Researcher: A phenylalanine flanked by arginine and glycine, near the end of the chain, marks this site on a GNAT family N-acetyltransferase from Alphaproteobacteria.

The target is: MTSALTFRLPTPDDAELLLTWRRLPEIAEQSFSEVPDDIDRQRAWIDRSNARTDYVHRIIQVDGIDVGYGSVTITQVDWKIGTIGVYMGDRRGRTGIGALNFAPMLNHCFHTLGLRKLVNQVFSSNDRVLKGQTMLGYRHVGVLREHAVKNGEVKDVHLFEMLAADWAAVRHRFGIFYDMDGRMVGDV

The starting 65-residue minibinder, our first template, is: MSDLDFFIEFVVFMFGIEGEFDKEELKEIIRAAVPEIPELNDKGEPMTNLEKAIFIYEYLKKLKQ

Modelled complex:
Amino acid sequence: MTSALTFRLPTPDDAELLLTWRRLPEIAEQSFSEVPDDIDRQRAWIDRSNARTDYVHRIIQVDGIDVGYGSVTITQVDWKIGTIGVYMGDRRGRTGIGALNFAPMLNHCFHTLGLRKLVNQVFSSNDRVLKGQTMLGYRHVGVLREHAVKNGEVKDVHLFEMLAADWAAVRHRFGIFYDMDGRMVGDV
Amino acid sequence: MSDLDFFIEFVVFMFGIEGEFDKEELKEIIRAAVPEIPELNDKGEPMTNLEKAIFIYEYLKKLKQ
């Protein structure tokens, strides 16, 4: 019996859930942005985000249970370069098929959105993500030393990049060929 | 990275078990469990990497009981 990994669009009714997740210490510590504790701002942000053409976001579901949030920002529209952000607010989604949330997201980036390249930033404190990046097909570009200041603490930032061909070379190892809308994409 | 090393990393990453076992102990447990993985799934098809990883995770859960 196989668990289902699916994605749904956020609505303003999800504002409380997303705000709760973003304020969890383990998520907040590894996030590059700050989120005010303001539910009305979160509702408005969801509405604005749903209207953007350079931003795609989803609530990640395992067996219909909301477990996390994923987004793709097209940071250079003309160059077709983007970045991925993910946080998993429910521990039930951090194992099993839920841990494979990156595969539909990467399929969506390179096939559905037609991006050429992804560039991600990861705090040096985020050991799990750092160790996983190369397995997913990212290339480690380097370290921006003493780049960020978060909660008064100076942090190194690791840079990773992935070309469409890099994902194509490894995606068969994970066995997931659908995008965030459930459509089969790319060569199998 | 060898196919076995990749598979070990895949299981650890997929199930978030980095801190539940000593790393060397985990490697030995997985190596011992690999021969017990069925060659075919319930449909009679070769096991996928995901199906193998799920089998290993269930094996590890039994050890933690």
């Amino acid at each position: 019996m196989t668990s289902a990994l699916t994605f749904r669009l956020p609505t303003p009714d999800d504002a409380e859930l997303l705000l709760t997740w973003r304020r969890l210490p383990e998520i907040a510590e590894q996030s590059f942005s700050e989120v005010p504790d303001d539910i009305d701002r979160q509702r408005a942000w969801i509405d604005r985000s749903n209207a953007r053409t350079d931003y795609v976001h989803r609530i990640i579901q395992v067996d219909g249970i909301d477990v996390g949030y994923g987004s793709v920002t097209i940071t250079q529209v003309d160059w077709k370069i983007g970045t991925i952000g993910v946080y998993m607010g429910d521990r039930r989604g951090r194992t099993g098929i839920g841990a494979l949330n990156f595969a539909p997201m990467l399929n969506h980036c390179f096939h559905t959105l037609g991006l050429r390249k992804l560039v991600n930033q990861v705090f040096s404190s985020n050991d799990r993500v750092l160790k996983g990046q190369t397995m997913l097909g990212y290339r480690h570009v380097g370290v921006l030393r003493e780049h960020a200041v978060k909660n008064g603490e100076v942090k190194d930032v690791h840079l990773f990049e992935m070309l469409a061909a890099d994902w194509a070379a490894v995606r068969h190892r994970f066995g997931i060929f659908y995008d965030m809308d459930g459509r089969m994409v790319g060569d199998v | 990275m060898s196919d076995l090393d990749f598979f070990i990393e895949f299981v650890v990453f997929m199930f978030g078990i980095e801190g539940e076992f000593d790393k060397e102990e985990l490697k030995e447990i997985i190596r011992a469990a690999v021969p017990e993985i069925p060659e075919l799934n319930d449909k009679g098809e070769p096991m996928t990497n995901l199906e193998k990883a799920i089998f290993i995770y269930e094996y590890l859960k039994k050890l933690k009981q």

Modeller: Every structure and binding effect here is predicted by computer, not measured. Replaced residues are the binder's, and the partners they touch are the target's.

Researcher: Take glycine in place of Phe13 and histidine in place of Glu18. Phe13 lies against Phe102, Arg128 and Met135, while Glu18 pairs with Arg128.

Modeller: The mutant ranks worse, with no reliable pose. Losing either the ring or the charge could be responsible.

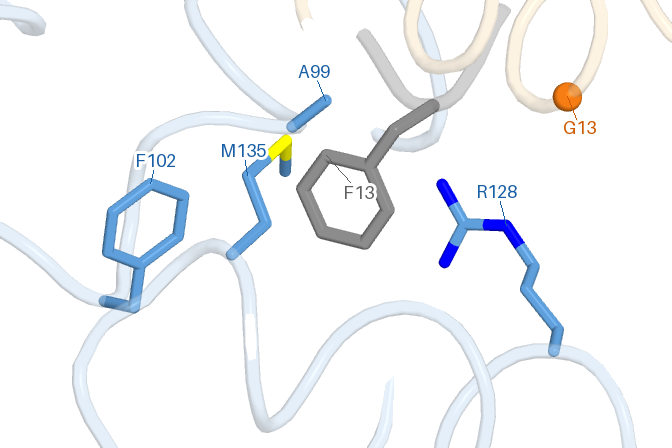
Glycine in place of Phe13 near Phe102, Arg128 and Met135, with the old side chain gray, the new residue orange and the target blue. Only one of the repeated predictions is pictured each time, with dashes for its possible hydrogen bonds; the description keeps to bonds found in a majority of the models.

Researcher: What about glutamine in place of Phe13, with isoleucine in place of Phe10, which touches Leu100 and Phe174?

Modeller: Predicted affinity is lower, and the pose is uncertain. Both first-helix rings go at once, so neither can be singled out.

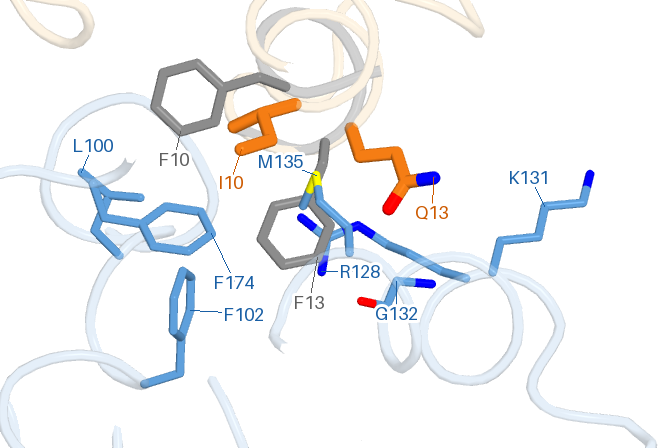
Isoleucine and glutamine in place of Phe10 and Phe13, near Leu100, Phe102 and Phe174.

Researcher: And histidine in place of Met14? The methionine touches Gly96 and Leu100, and shares a backbone hydrogen bond with Gly96.

Modeller: It underperforms in silico, without a dependable pose. A polar ring probably fits this nonpolar spot less well than a flexible chain.

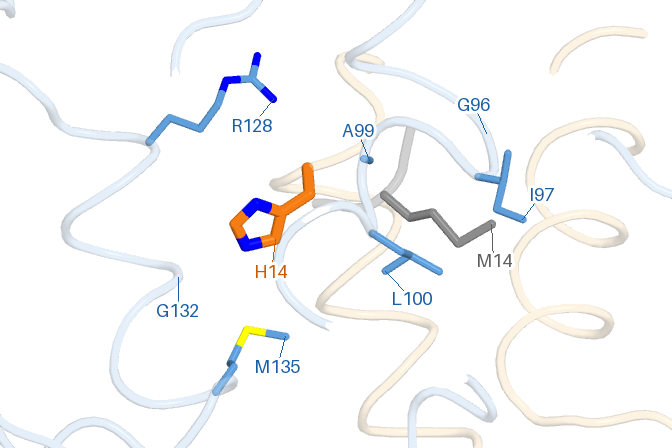
Histidine in place of Met14, near Gly96 and Leu100.

Researcher: Consider proline in place of Phe6 and arginine in place of Lys23. Phe6 contacts Met135, Arg173 and Phe174; Lys23 sits near the like-charged Lys131.

Modeller: That is predicted to weaken binding, and no clear pose emerges. Proline may disrupt the first helix, while arginine leaves any repulsion unrelieved.

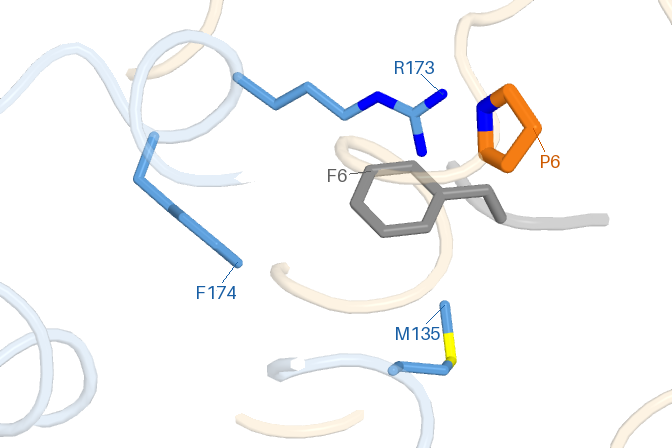
Proline in place of Phe6, near Met135, Arg173 and Phe174.

Researcher: In the following loop, Gly16 grazes Thr95 and Ile17 has no stable partner. How does aspartate in place of Gly16 fare, with threonine in place of Ile17?

Modeller: This mutant is expected to be a much stronger binder and becomes the template. Asp16 and the binder's Glu20 form salt bridges with Arg91, while Thr17 has no firm contact. An acidic loop plausibly suits the arginines here, though the replacements share the credit.

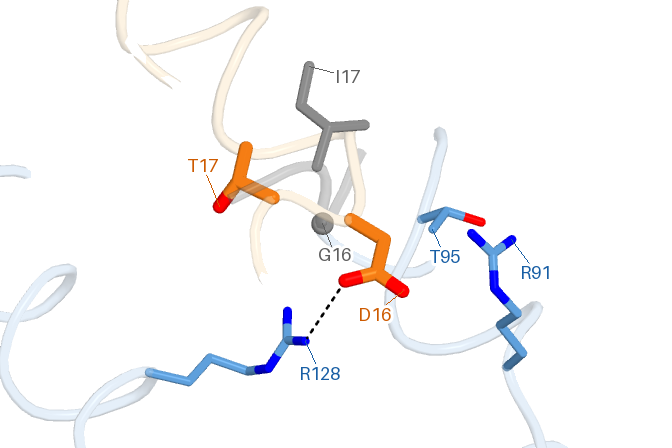
Aspartate and threonine in place of Gly16 and Ile17, near Arg91, Thr95 and Arg128.

Researcher: Suppose we have arginine in place of Asp3, which pairs with Arg173, and histidine in place of Phe10, beside Leu100 and Phe174.

Modeller: It ranks far worse and has no trustworthy pose. Charge reversal and added polarity in a greasy patch could both hurt.

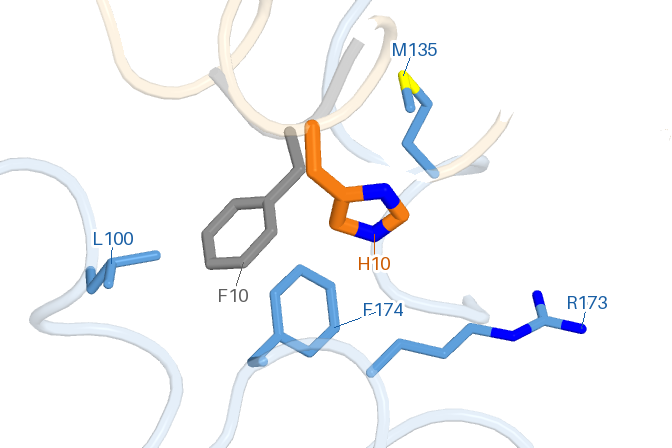
Histidine in place of Phe10, near Leu100 and Phe174.

Researcher: How about methionine in place of Phe6 and tyrosine in place of Phe10? Both original rings touch Phe174.

Modeller: Predicted affinity is lower. Tyr10 hydrogen-bonds to the Phe174 backbone, but Met6 keeps only Arg173, and the binder's Asp3 loses its salt bridge. The losses may outweigh the new bond.

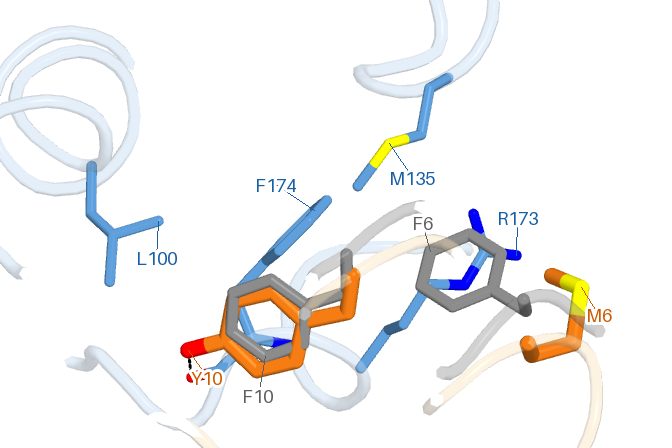
Methionine and tyrosine in place of Phe6 and Phe10, near Arg173 and Phe174.

Researcher: Phe6 and Glu9 both rest on Met135. What happens with histidine in place of Phe6 and aspartate in place of Glu9?

Modeller: The mutant underperforms badly in silico. His6 hydrogen-bonds to Arg173 but leaves Met135 and Phe174, and the shorter Asp9 hardly reaches Met135. Thinner nonpolar coverage is a likely cause.

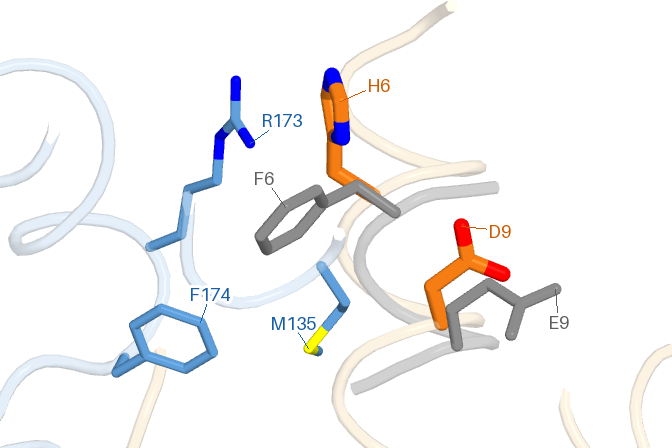
Histidine and aspartate in place of Phe6 and Glu9, near Met135, Arg173 and Phe174.

Researcher: Take aspartate in place of Glu18, the partner of Arg128, and leucine in place of Ala53, which has no lasting contact from the third helix.

Modeller: Together they are predicted to strengthen binding, and both enter the template. Asp18 pairs with Arg91 instead, and Leu53 reaches Phe174. Either the new pairing or the added packing could explain it.

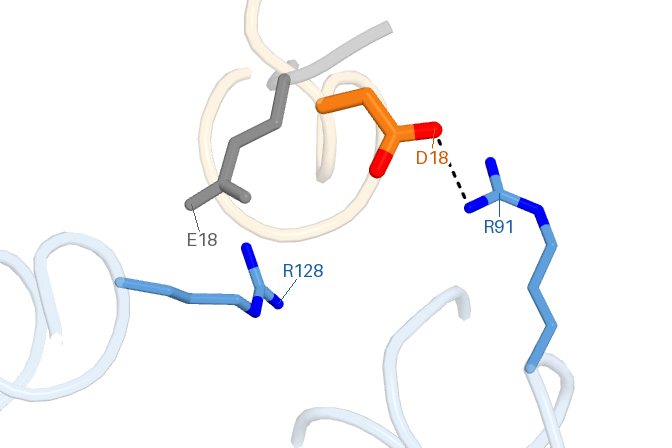
Aspartate in place of Glu18, near Arg91 and Arg128.

Researcher: Thr17 now nestles against Arg94, Thr95 and Arg128. What of glutamate in place of Thr17, with aspartate in place of Pro35, which makes no steady contact?

Modeller: Predicted affinity is much lower. Glu17 forms salt bridges with both arginines but leaves Thr95, and Asp35 finds no partner. These contacts don't explain so large a drop.

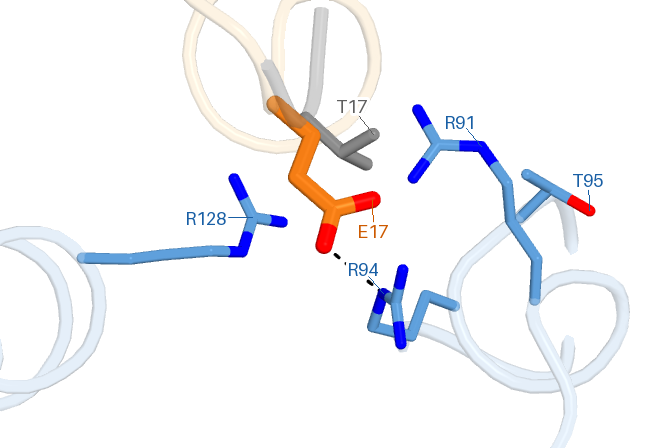
Glutamate in place of Thr17, near Arg94, Thr95 and Arg128.

Researcher: And tyrosine in place of Met14, with glutamate in place of Asp42? Met14 hydrogen-bonds through its backbone to Thr95 and Gly96; Asp42 has no regular partner.

Modeller: This is expected to be a far weaker binder. Tyr14 lies against Gly132, Met135 and Leu136 instead, the backbone bonds to Thr95 and Gly96 disappear, and the binder's Thr17 loses its packing. The bulky ring may pull the loop away.

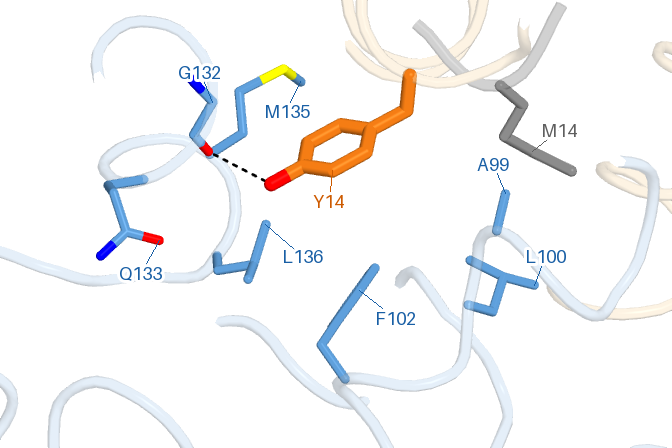
Tyrosine in place of Met14, near Gly132, Met135 and Leu136.

Researcher: Asn49, in the third helix, hydrogen-bonds to the His172 backbone. What does glutamine in place of Asn49 do?

Modeller: It ranks about the same, so the template stays. Gln49 trades that bond for contact with Arg173, apparently an even exchange.

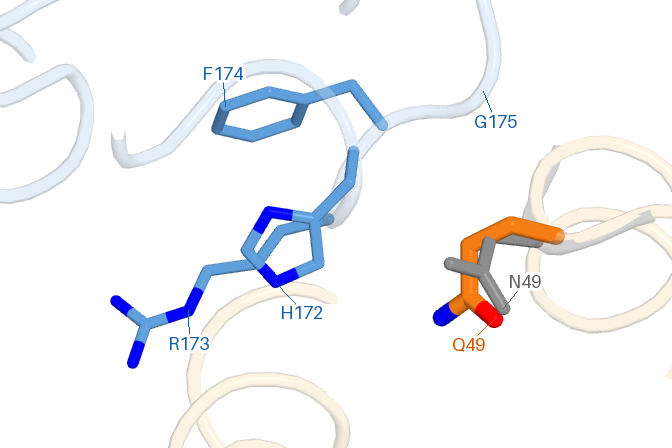
Glutamine in place of Asn49, near His172 and Arg173.

Researcher: Consider tyrosine in place of Phe6, against Met135, Arg173 and Phe174, plus leucine in place of Ile54, against the target's Met1 and Ile97.

Modeller: The pair is predicted to weaken binding sharply. Tyr6 keeps its neighbours and hydrogen-bonds to the Met135 backbone, while Leu54 touches Gly96 and Ile97. The binder's Thr17 leaves Thr95, but the cause remains unclear.

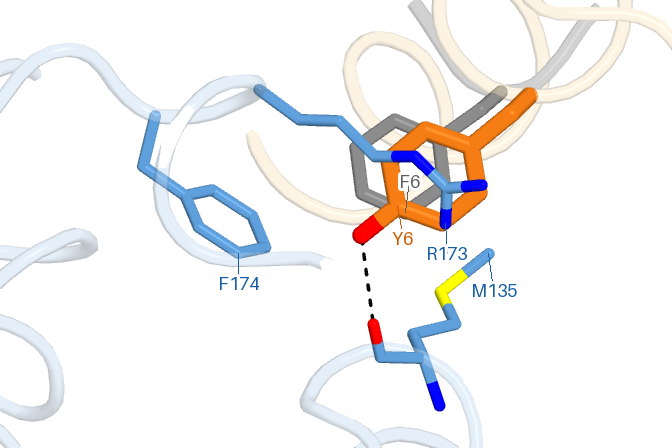
Tyrosine in place of Phe6, near Met135, Arg173 and Phe174.

Researcher: Phe10 currently touches Leu100, Phe102, Met135 and Phe174. What about arginine in place of Phe10?

Modeller: It ranks far worse. Arg10 retains only Phe174, and placing a charge among these nonpolar side chains is probably costly.

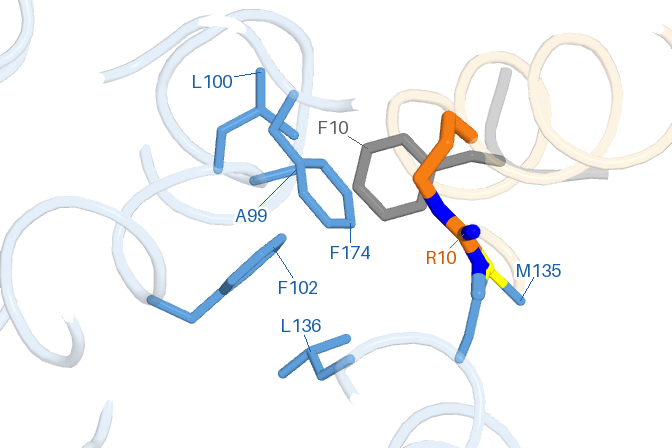
Arginine in place of Phe10, near Leu100, Phe102, Met135 and Phe174.

Researcher: And isoleucine in place of Phe10, by itself, among those same neighbours?

Modeller: It outperforms the template in silico and is carried forward. Ile10 contacts Met135, Arg173 and Phe174, while the binder's Met14 gains Leu100 and its Leu50 gains Ile97. A smaller hydrophobe may let its neighbours settle closer. This casts suspicion on glutamine at 13 in the earlier pairing, though that template differed.

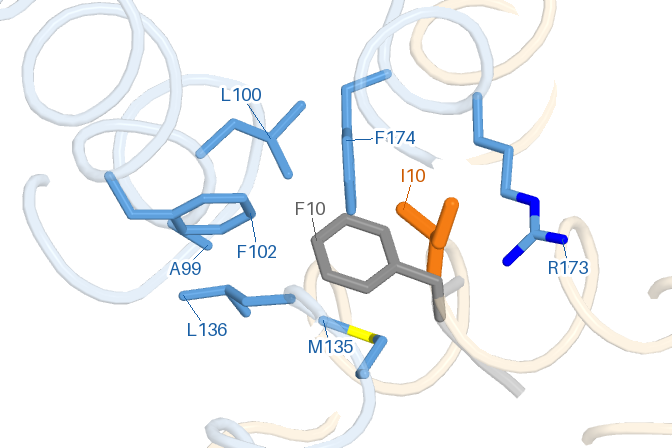
Isoleucine in place of Phe10, near Leu100, Met135, Arg173 and Phe174.

Researcher: Suppose we have alanine in place of Phe13 and phenylalanine in place of Met14. Phe13 covers Ala99, Arg128 and Met135; Met14 meets Gly96 and Leu100.

Modeller: Predicted affinity is far lower, and the pose shifts. Ala13 makes only a backbone hydrogen bond to Arg128, while Phe14 moves to Phe102, Gly132 and Leu136. As with tyrosine at 14, the Gly96 bond goes and the binder's Thr17 loses packing, suggesting a dislodged loop.

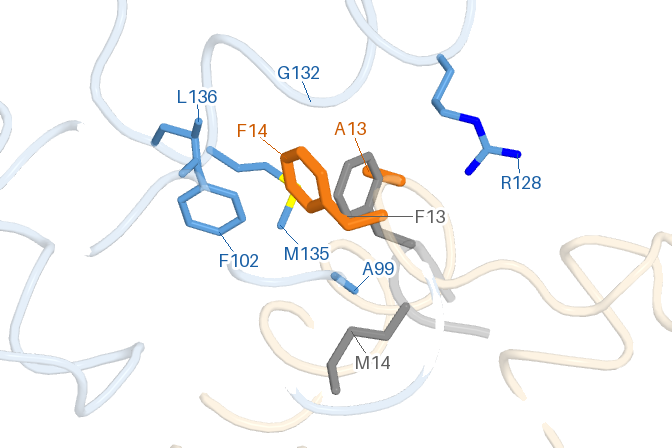
Alanine and phenylalanine in place of Phe13 and Met14, near Phe102, Arg128 and Leu136.

Researcher: What of phenylalanine in place of Leu50, which touches Ile97, Gly175 and Ile176, and valine in place of Leu53, which touches Phe174?

Modeller: The mutant underperforms by a wide margin in silico. Phe50 keeps the same partners, but Val53 loses Phe174, and the binder's Ile10 slips off Met135 and Arg173. Valine may be too short, or the ring too bulky.

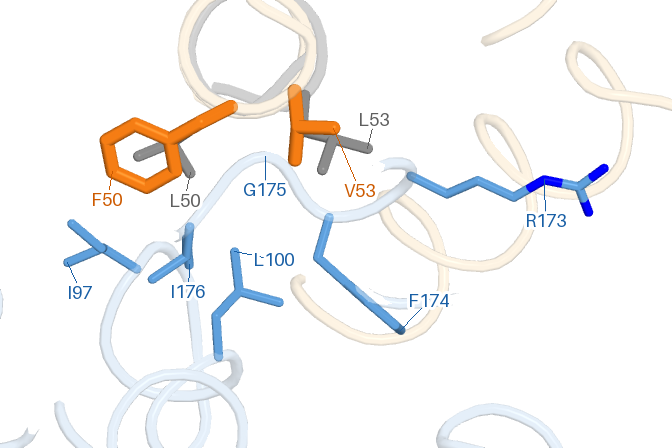
Phenylalanine and valine in place of Leu50 and Leu53, near Ile97, Phe174 and Ile176.

Researcher: Which design is best overall?

Modeller: The template carrying Ile10, Asp16, Thr17, Asp18 and Leu53. It ranks far better than the start, with a confidently predicted interface.

Its sequence is: MSDLDFFIEIVVFMFDTDGEFDKEELKEIIRAAVPEIPELNDKGEPMTNLEKLIFIYEYLKKLKQ

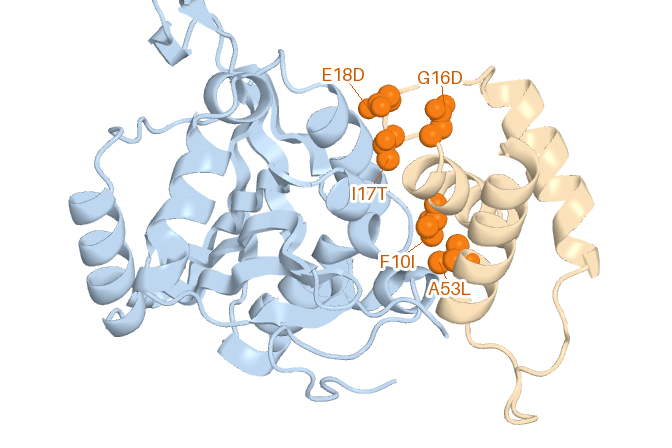
The final complex, with the target pale blue, the binder pale orange and the changed side chains as orange spheres.

Researcher: So what does this target want from a binder?

Modeller: The predictions favor nonpolar packing beside an acidic loop. On the binder's first helix, they favor phenylalanine at 6 and 13, though neither is replaced alone, a compact hydrophobe at 10 against Met135 and Phe174, and methionine at 14 with its backbone bonded to Gly96. The loop suits threonine at 17 and aspartate at 16 and 18, with Asp18 holding Arg91 in the final model. On the third helix, aliphatic side chains at 50, 53 and 54 cover Ile97, Phe174 and Ile176, while 49 accepts either amide.

The predictions disfavor charge at 10, rings at 14 and small or polar residues at 13. Extra hydrogen bonds and salt bridges are no guarantee, since several mutants gain them and still rank worse.